# Changing a minibinder against ribonuclease VapC

The target is VapC, a ribonuclease of the kind found in bacterial toxin–antitoxin systems. Its site spans helices and adjoining loops, mixing nonpolar, polar and charged side chains.

Target sequence: MILVDTSVWIDHLRANDATLAALLDTEKVLVHPFVIGELALGSLRNRHIVLDALRDLPAAVTATDEEVQRLIDDAPLHGLGIGYVHAHLLASVRLTAGSRLWTRDRRLLSAADRLQLAAHPAH

Starting minibinder, 89 residues: MRRRGRRVGIMFILAYPGETPEEIHEKMRAPEVAKNLGMTEEQAEEFLRRLRKRIRENPGMDLEEFLEVFSEVFSEMAEEFGDSDSDDD

Backbone model:
């Protein structure tokens, strides 16, 4: 299962990503509530149906604030230029068995790779 | 079940964002539809044919209407196959 980050969703919604389309078709995609929240703040075509569709996807495990703070301290994640939502995605992937994080954000990808949590969907 | 049809319709909407019901239909292939809806390829060809007819009958169809029609066509075909195949005791 692949947890898809906001950066990948934005690219797909703008210009159709064949890899993400194939993952959706084979039911390999997890969504995170905070990714939905970030997308909801953007400009979406067909906003209502797109947000409803995202909410209907399987969700990754949501980490507690305590779990995320512990990960920030222990990995460590501080000083890397990633945001709190990014730390939540890393925590969620760690808590969700058999999952990996797919992101096009360079700093998040570097952190995910270091933790062995990154997905690298290939052609 | 109507939830399966809705779920599959939603996945096609997410797979092809910004596209009209007609454009989404043009990207559907019978083998993929058959796998996703749990039917034969021959049944999936009939499903796609019925779906195209519904889209052409409503040229201004939006994505909510597309999802409804998608689910309706699937349910109609599921009843036809269930009634024919499940006439056992």
């Amino acid at each position: 299962m692949i947890l898809v980050d906001t950066s990948v969703w934005i690219d797909h919604l703008r210009a159709n990503d064949a890899t993400l389309a194939a993952l959706l078709d084979t039911e390999k995609v997890l969504v995170h509530p905070f990714v939905i929240g970030e997308l909801a703040l953007g400009s979406l075509r067909n906003r209502h149906i797109v947000l409803d569709a995202l909410r209907d996807l399987p969700a990754a495990v949501t980490a507690t604030d305590e779990e995320v703070q512990r990960l920030i301290d222990d990995a460590p994640l501080h000083g890397l230029g990633i945001g709190y939502v990014h730390a939540h995605l890393l925590a969620s992937v760690r808590l969700t068995a058999g999952s990996r994080l797919w992101t096009r954000d360079r700093r998040l990808l570097s952190a995910a790779d270091r933790l062995q949590l990154a997905a690298h969907p290939a052609h | 079940m109507r939830r399966r049809g809705r779920r599959v319709g939603i996945m096609f909407i997410l797979a092809y964002p910004g596209e009209t019901p007609e454009e989404i239909h043009e990207k559907m292939r019978a083998p993929e539809v058959a796998k996703n809806l749990g039917m034969t390829e021959e049944q999936a060809e009939e499903f796609l044919r019925r779906l195209r007819k519904r889209i052409r009958e409503n040229p201004g169809m939006d994505l909510e209407e597309f999802l409804e029609v998608f689910s309706e066509v699937f349910s109609e075909m599921a009843e036809e196959f269930g009634d024919s195949d499940s006439d056992d005791d």

Nothing here is measured: structures and binding effects alike are computed predictions. Each mutant is made from, and compared with, the best design so far, called the incumbent.

## E32P

What does proline do in place of this glutamate in binder helix 3?

Result: Predicted binding is about the same, so the start remains the incumbent. E32 lies near the like-charged target D25. Proline removes that pairing but makes no steady contact itself, while binder N36 gains a hydrogen bond to D25's backbone.

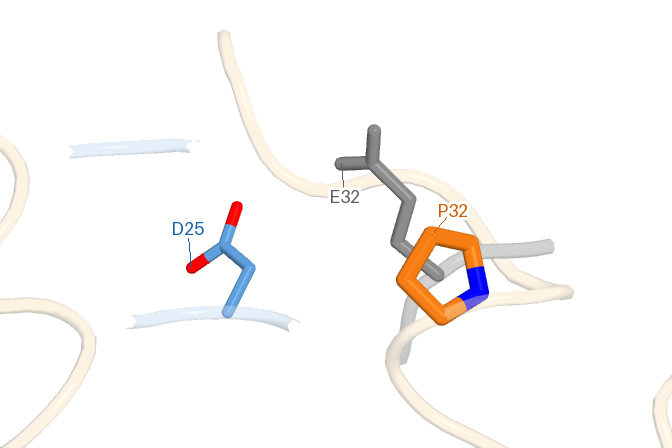
E32P near target D25, with the old side chain gray, the new one orange and target residues blue. Throughout, dashed lines are the polar contacts of just the one model drawn; the discussion ignores those that don't recur across predictions.

## L14K

Can lysine replace this leucine in binder helix 1?

Result: The change is predicted to impair binding severely and is dropped. L14 nestles against target L24, A53, L54 and L57, and its backbone hydrogen-bonds to target H12. The mutant cannot be placed reliably, probably because this nonpolar patch cannot accommodate a charge.

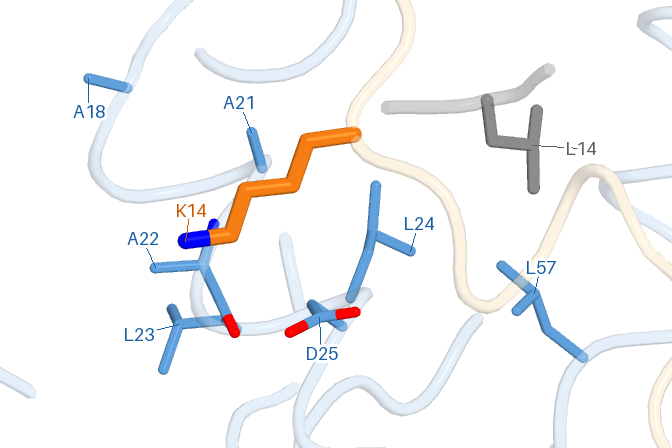
L14K laid onto the incumbent's pose, near target A21, L24, D25 and L57.

## L63S

How does a small, polar serine fare in binder helix 5?

Result: It impairs predicted binding, so leucine stays. L63 rests on target N46 and I49. The mutant has no dependable pose, but serine is plausibly too short and polar to cover that surface.

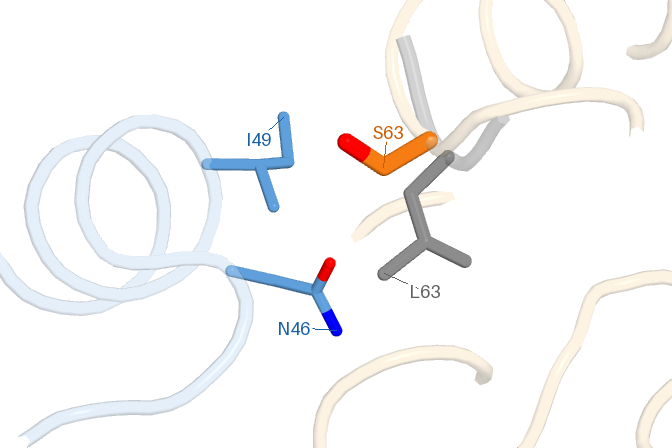
L63S laid onto the incumbent's pose, beside target N46 and I49.

## N36K

What follows from a positive charge here in binder helix 3?

Result: Modelled binding holds level, and the incumbent stands. Asparagine's hydrogen bond to target D25 gives way to one from lysine to that residue's backbone. Binder M11 also shifts from target E27 to L57, so contacts are mainly exchanged.

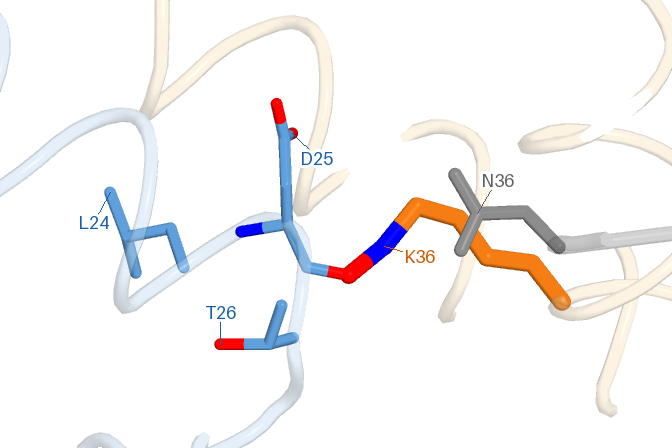
N36K with target L24, D25 and T26.

## L63Y

What if binder position 63 carries an aromatic ring?

Result: Binding is predicted to be similar, and tyrosine is not kept. It covers target N46 and I49 as leucine does, while binder Y16 picks up target A21. Alongside L63S, this suggests that the position needs nonpolar bulk more than one exact shape.

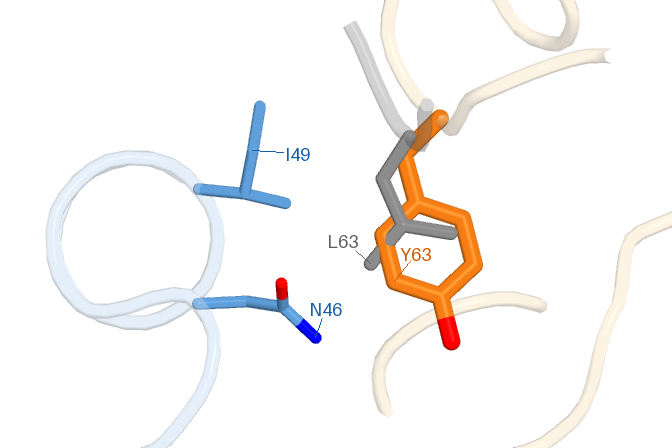
L63Y beside target N46 and I49.

## E19K

What does reversing a charge in the loop after binder helix 1 do?

Result: The change is predicted to improve binding, and this mutant becomes the incumbent. E19 hydrogen-bonds to target N16, which lysine only grazes, so the contacts do not explain the gain. Longer-range attraction to the site's acidic residues is one possibility.

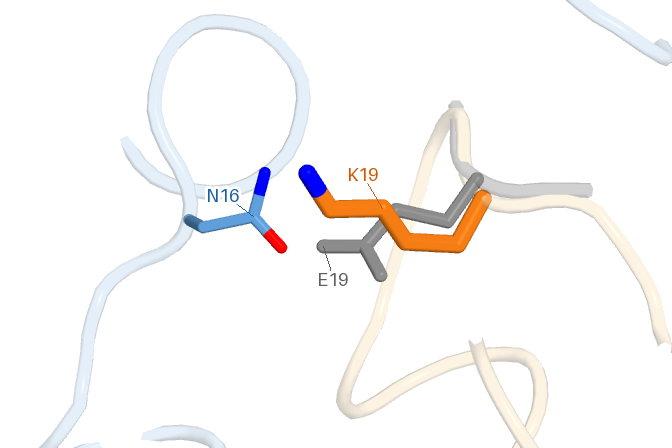
E19K near target N16.

## E32Q

How does glutamate's neutral amide counterpart fare at binder position 32?

Result: Predicted binding improves, and E32Q is carried forward. In the incumbent, E32 has no lasting target contact. Glutamine hydrogen-bonds to the backbone of target D25, and binder N36 gains a hydrogen bond to target E27. Proline earlier removed the charge without benefit, so the amide's ability to donate a hydrogen bond may matter.

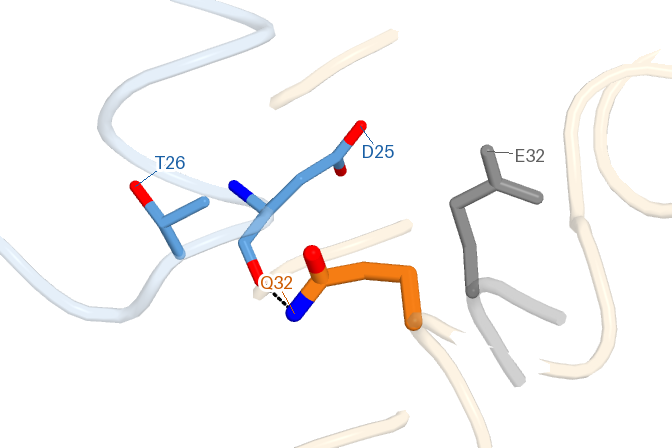
E32Q with target D25 and T26.

## I10L

Does moving a side-chain branch in binder helix 1 matter?

Result: I10L is predicted to improve binding greatly and joins the incumbent. Isoleucine touches target A53 and D56; leucine also reaches I49 and D52. Binder R6 gains a salt bridge with target D52, and binder M11 moves from target E27 to L24 and D25. Branching farther from the backbone may let the whole helix seat better.

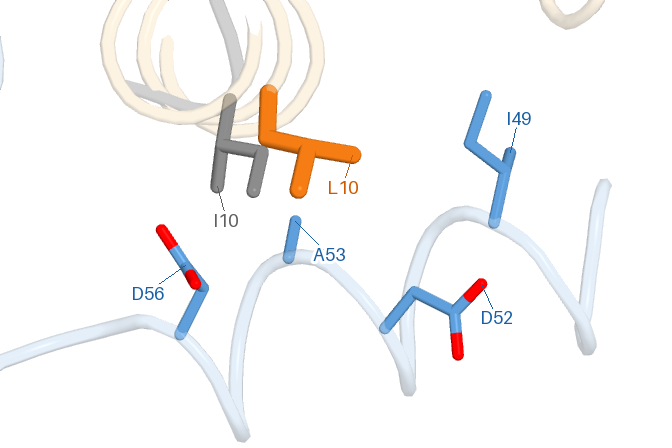
I10L among target I49, D52, A53 and D56.

## N36E

What about a negative charge at binder position 36?

Result: Modelled binding is impaired, so asparagine stays. N36 hydrogen-bonds to target E27 and the backbone of target D25. Glutamate loses both bonds and lies against E27. Since lysine was tolerated here, repulsion and the loss of a hydrogen-bond donor are likely causes.

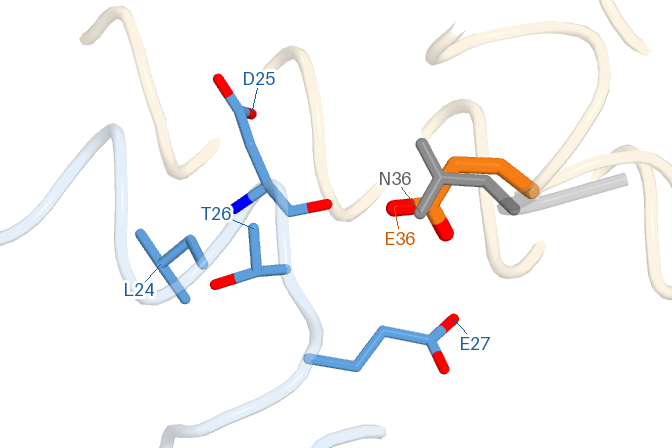
N36E with target L24, D25, T26 and E27.

## F12Y

What does adding a hydroxyl to this ring in binder helix 1 do?

Result: It leaves predicted binding about the same and is not adopted. Phenylalanine only brushes target D25, whereas tyrosine leans on it and forms a hydrogen bond. Binder N36 trades its bond to target E27 for one to D25, which may offset any gain.

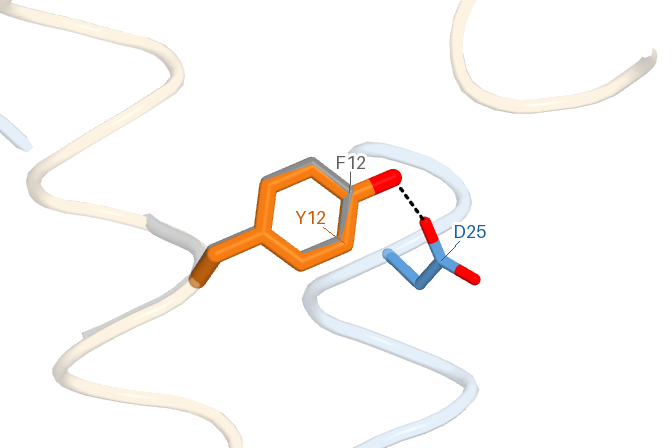
F12Y beside target D25.

## M11R

Can arginine stand in for methionine in binder helix 1?

Result: The prediction is for comparable binding, and methionine remains. Packing against target L24 and D25 is replaced by a salt bridge with target E27 and contact with L57. Binder N36 loses its bond to E27, so gains and losses may cancel.

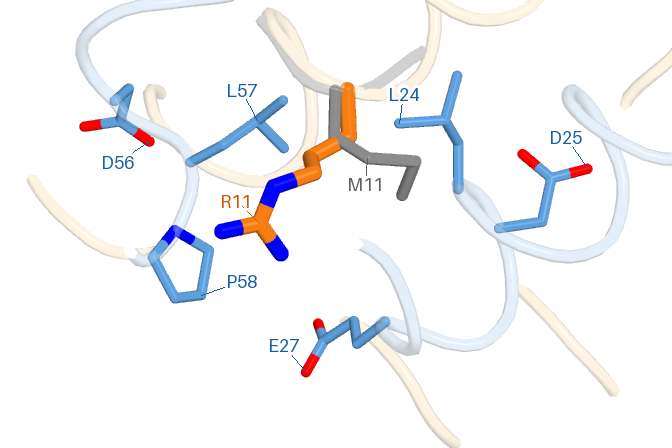
M11R near target L24, D25, E27 and L57.

## L67V

What happens when this leucine in binder helix 5 is shortened?

Result: Computed binding hardly moves, and the incumbent is retained. Valine nearly loses leucine's contact with target I49, and binder I13 also slips off that residue. These particular contacts appear to contribute little.

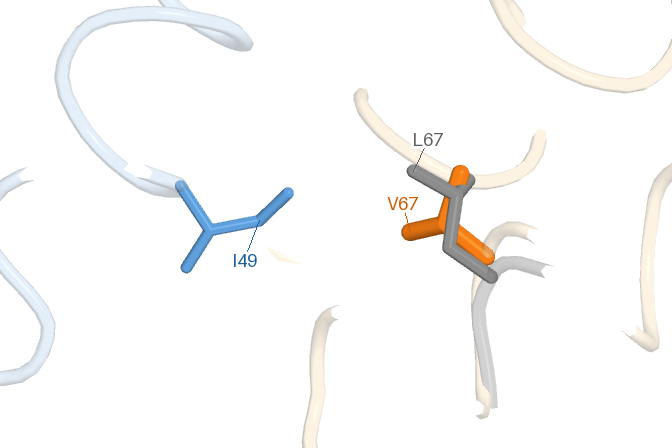
L67V near target I49.

## I13W

How does a large tryptophan fare at this position in binder helix 1?

Result: Predicted binding is strongly impaired, and the change is rejected. Isoleucine contacts target I49, and tryptophan adds N46 and V50. However, binder L63 loses target N46, binder L67 loses I49, and binder M11 shifts from target D25 to E27. The ring may crowd helix 5 away from the target, outweighing its own added contacts.

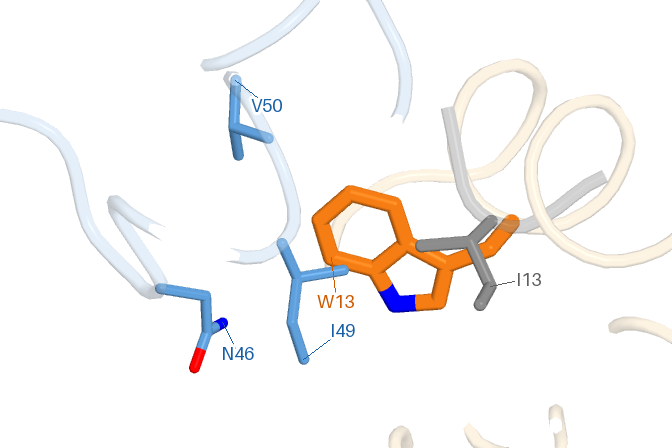
I13W with target N46, I49 and V50.

## R7K

Does the kind of positive side chain matter here in binder helix 1?

Result: No clear difference in binding is predicted, so arginine stays. R7 forms a salt bridge with target E27. Lysine instead pairs with target D56 and hydrogen-bonds to its backbone, while binder R4 takes over E27, apparently compensating.

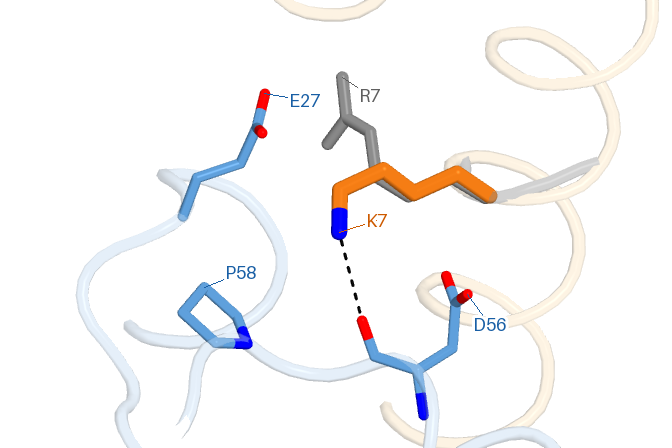
R7K near target E27, D56 and P58.

## E64K

What comes of reversing a charge in binder helix 5?

Result: Expected binding is essentially unchanged, and lysine is set aside. E64 lies against target I49, which lysine scarcely reaches. Neither forms a salt bridge with the target, which may be why charge matters little here.

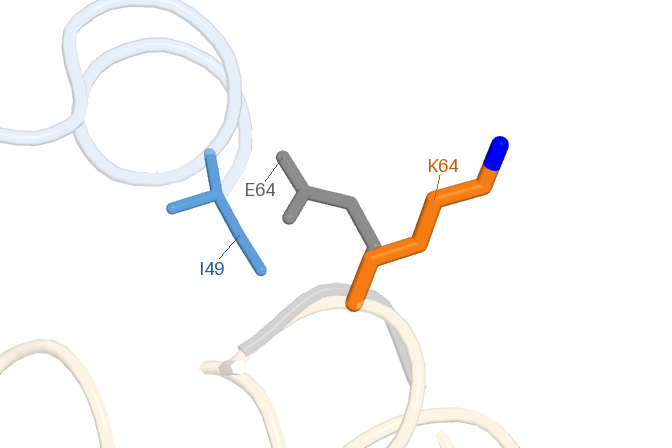
E64K near target I49.

## P17L

What if leucine replaces the proline in the loop after binder helix 1?

Result: This is predicted to impair binding, so proline stays. Both residues contact target H12 and L13 and make a backbone hydrogen bond to target N16. Leucine swaps packing on N16 for target V50, and binder N36 loses its bond to target E27. Proline's rigid ring probably helps hold the loop in a matching shape.

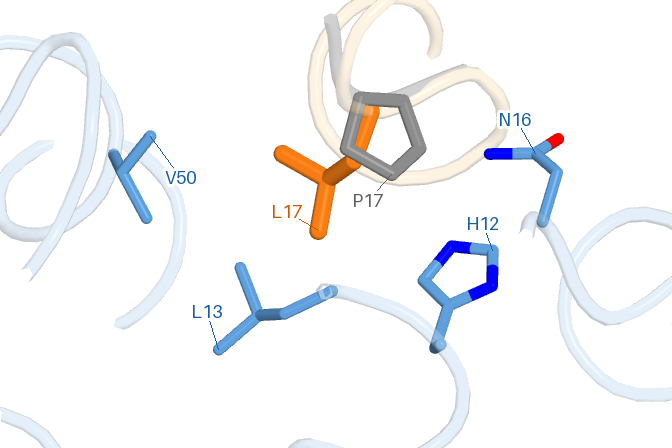
P17L among target H12, L13, N16 and V50.

## E19K+E32Q+I10L

The best design overall carries E19K+E32Q+I10L. It is predicted to bind far better than the start, with a confidently modelled interface.

Final sequence: MRRRGRRVGLMFILAYPGKTPEEIHEKMRAPQVAKNLGMTEEQAEEFLRRLRKRIRENPGMDLEEFLEVFSEVFSEMAEEFGDSDSDDD

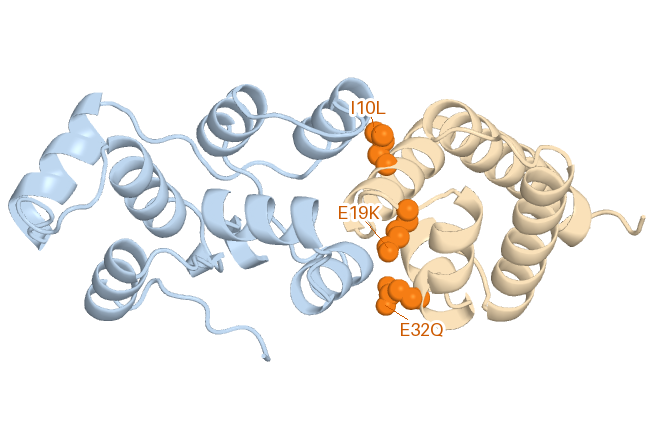
The final complex, with the target pale blue, the binder pale orange and the side chains of E19K+E32Q+I10L as orange spheres.

## What VapC wants from a binder

The predictions favor a nonpolar core on binder helix 1: L14 against target W9, L24, A53, L54 and L57, and leucine rather than isoleucine at position 10, spanning target I49 to D56. Beside this core, they favor proline at binder position 17 against target H12, L13 and N16, and a sizeable side chain at binder position 63, leucine or tyrosine, over target N46 and I49.

Along the target's acidic D25–E27 stretch, they favor hydrogen-bond donors such as binder Q32 and N36. Binder R6 and R7 supply salt bridges to target D52 and E27, and lysine is preferred to glutamate at binder position 19, though it makes little contact. Binder positions 7, 11, 12, 64 and 67 tolerate the alternatives tried.

On the binder, the predictions argue against a charge at position 14, a very bulky ring at 13, a small polar residue at 63, an acid at 36 and leucine in place of proline at 17.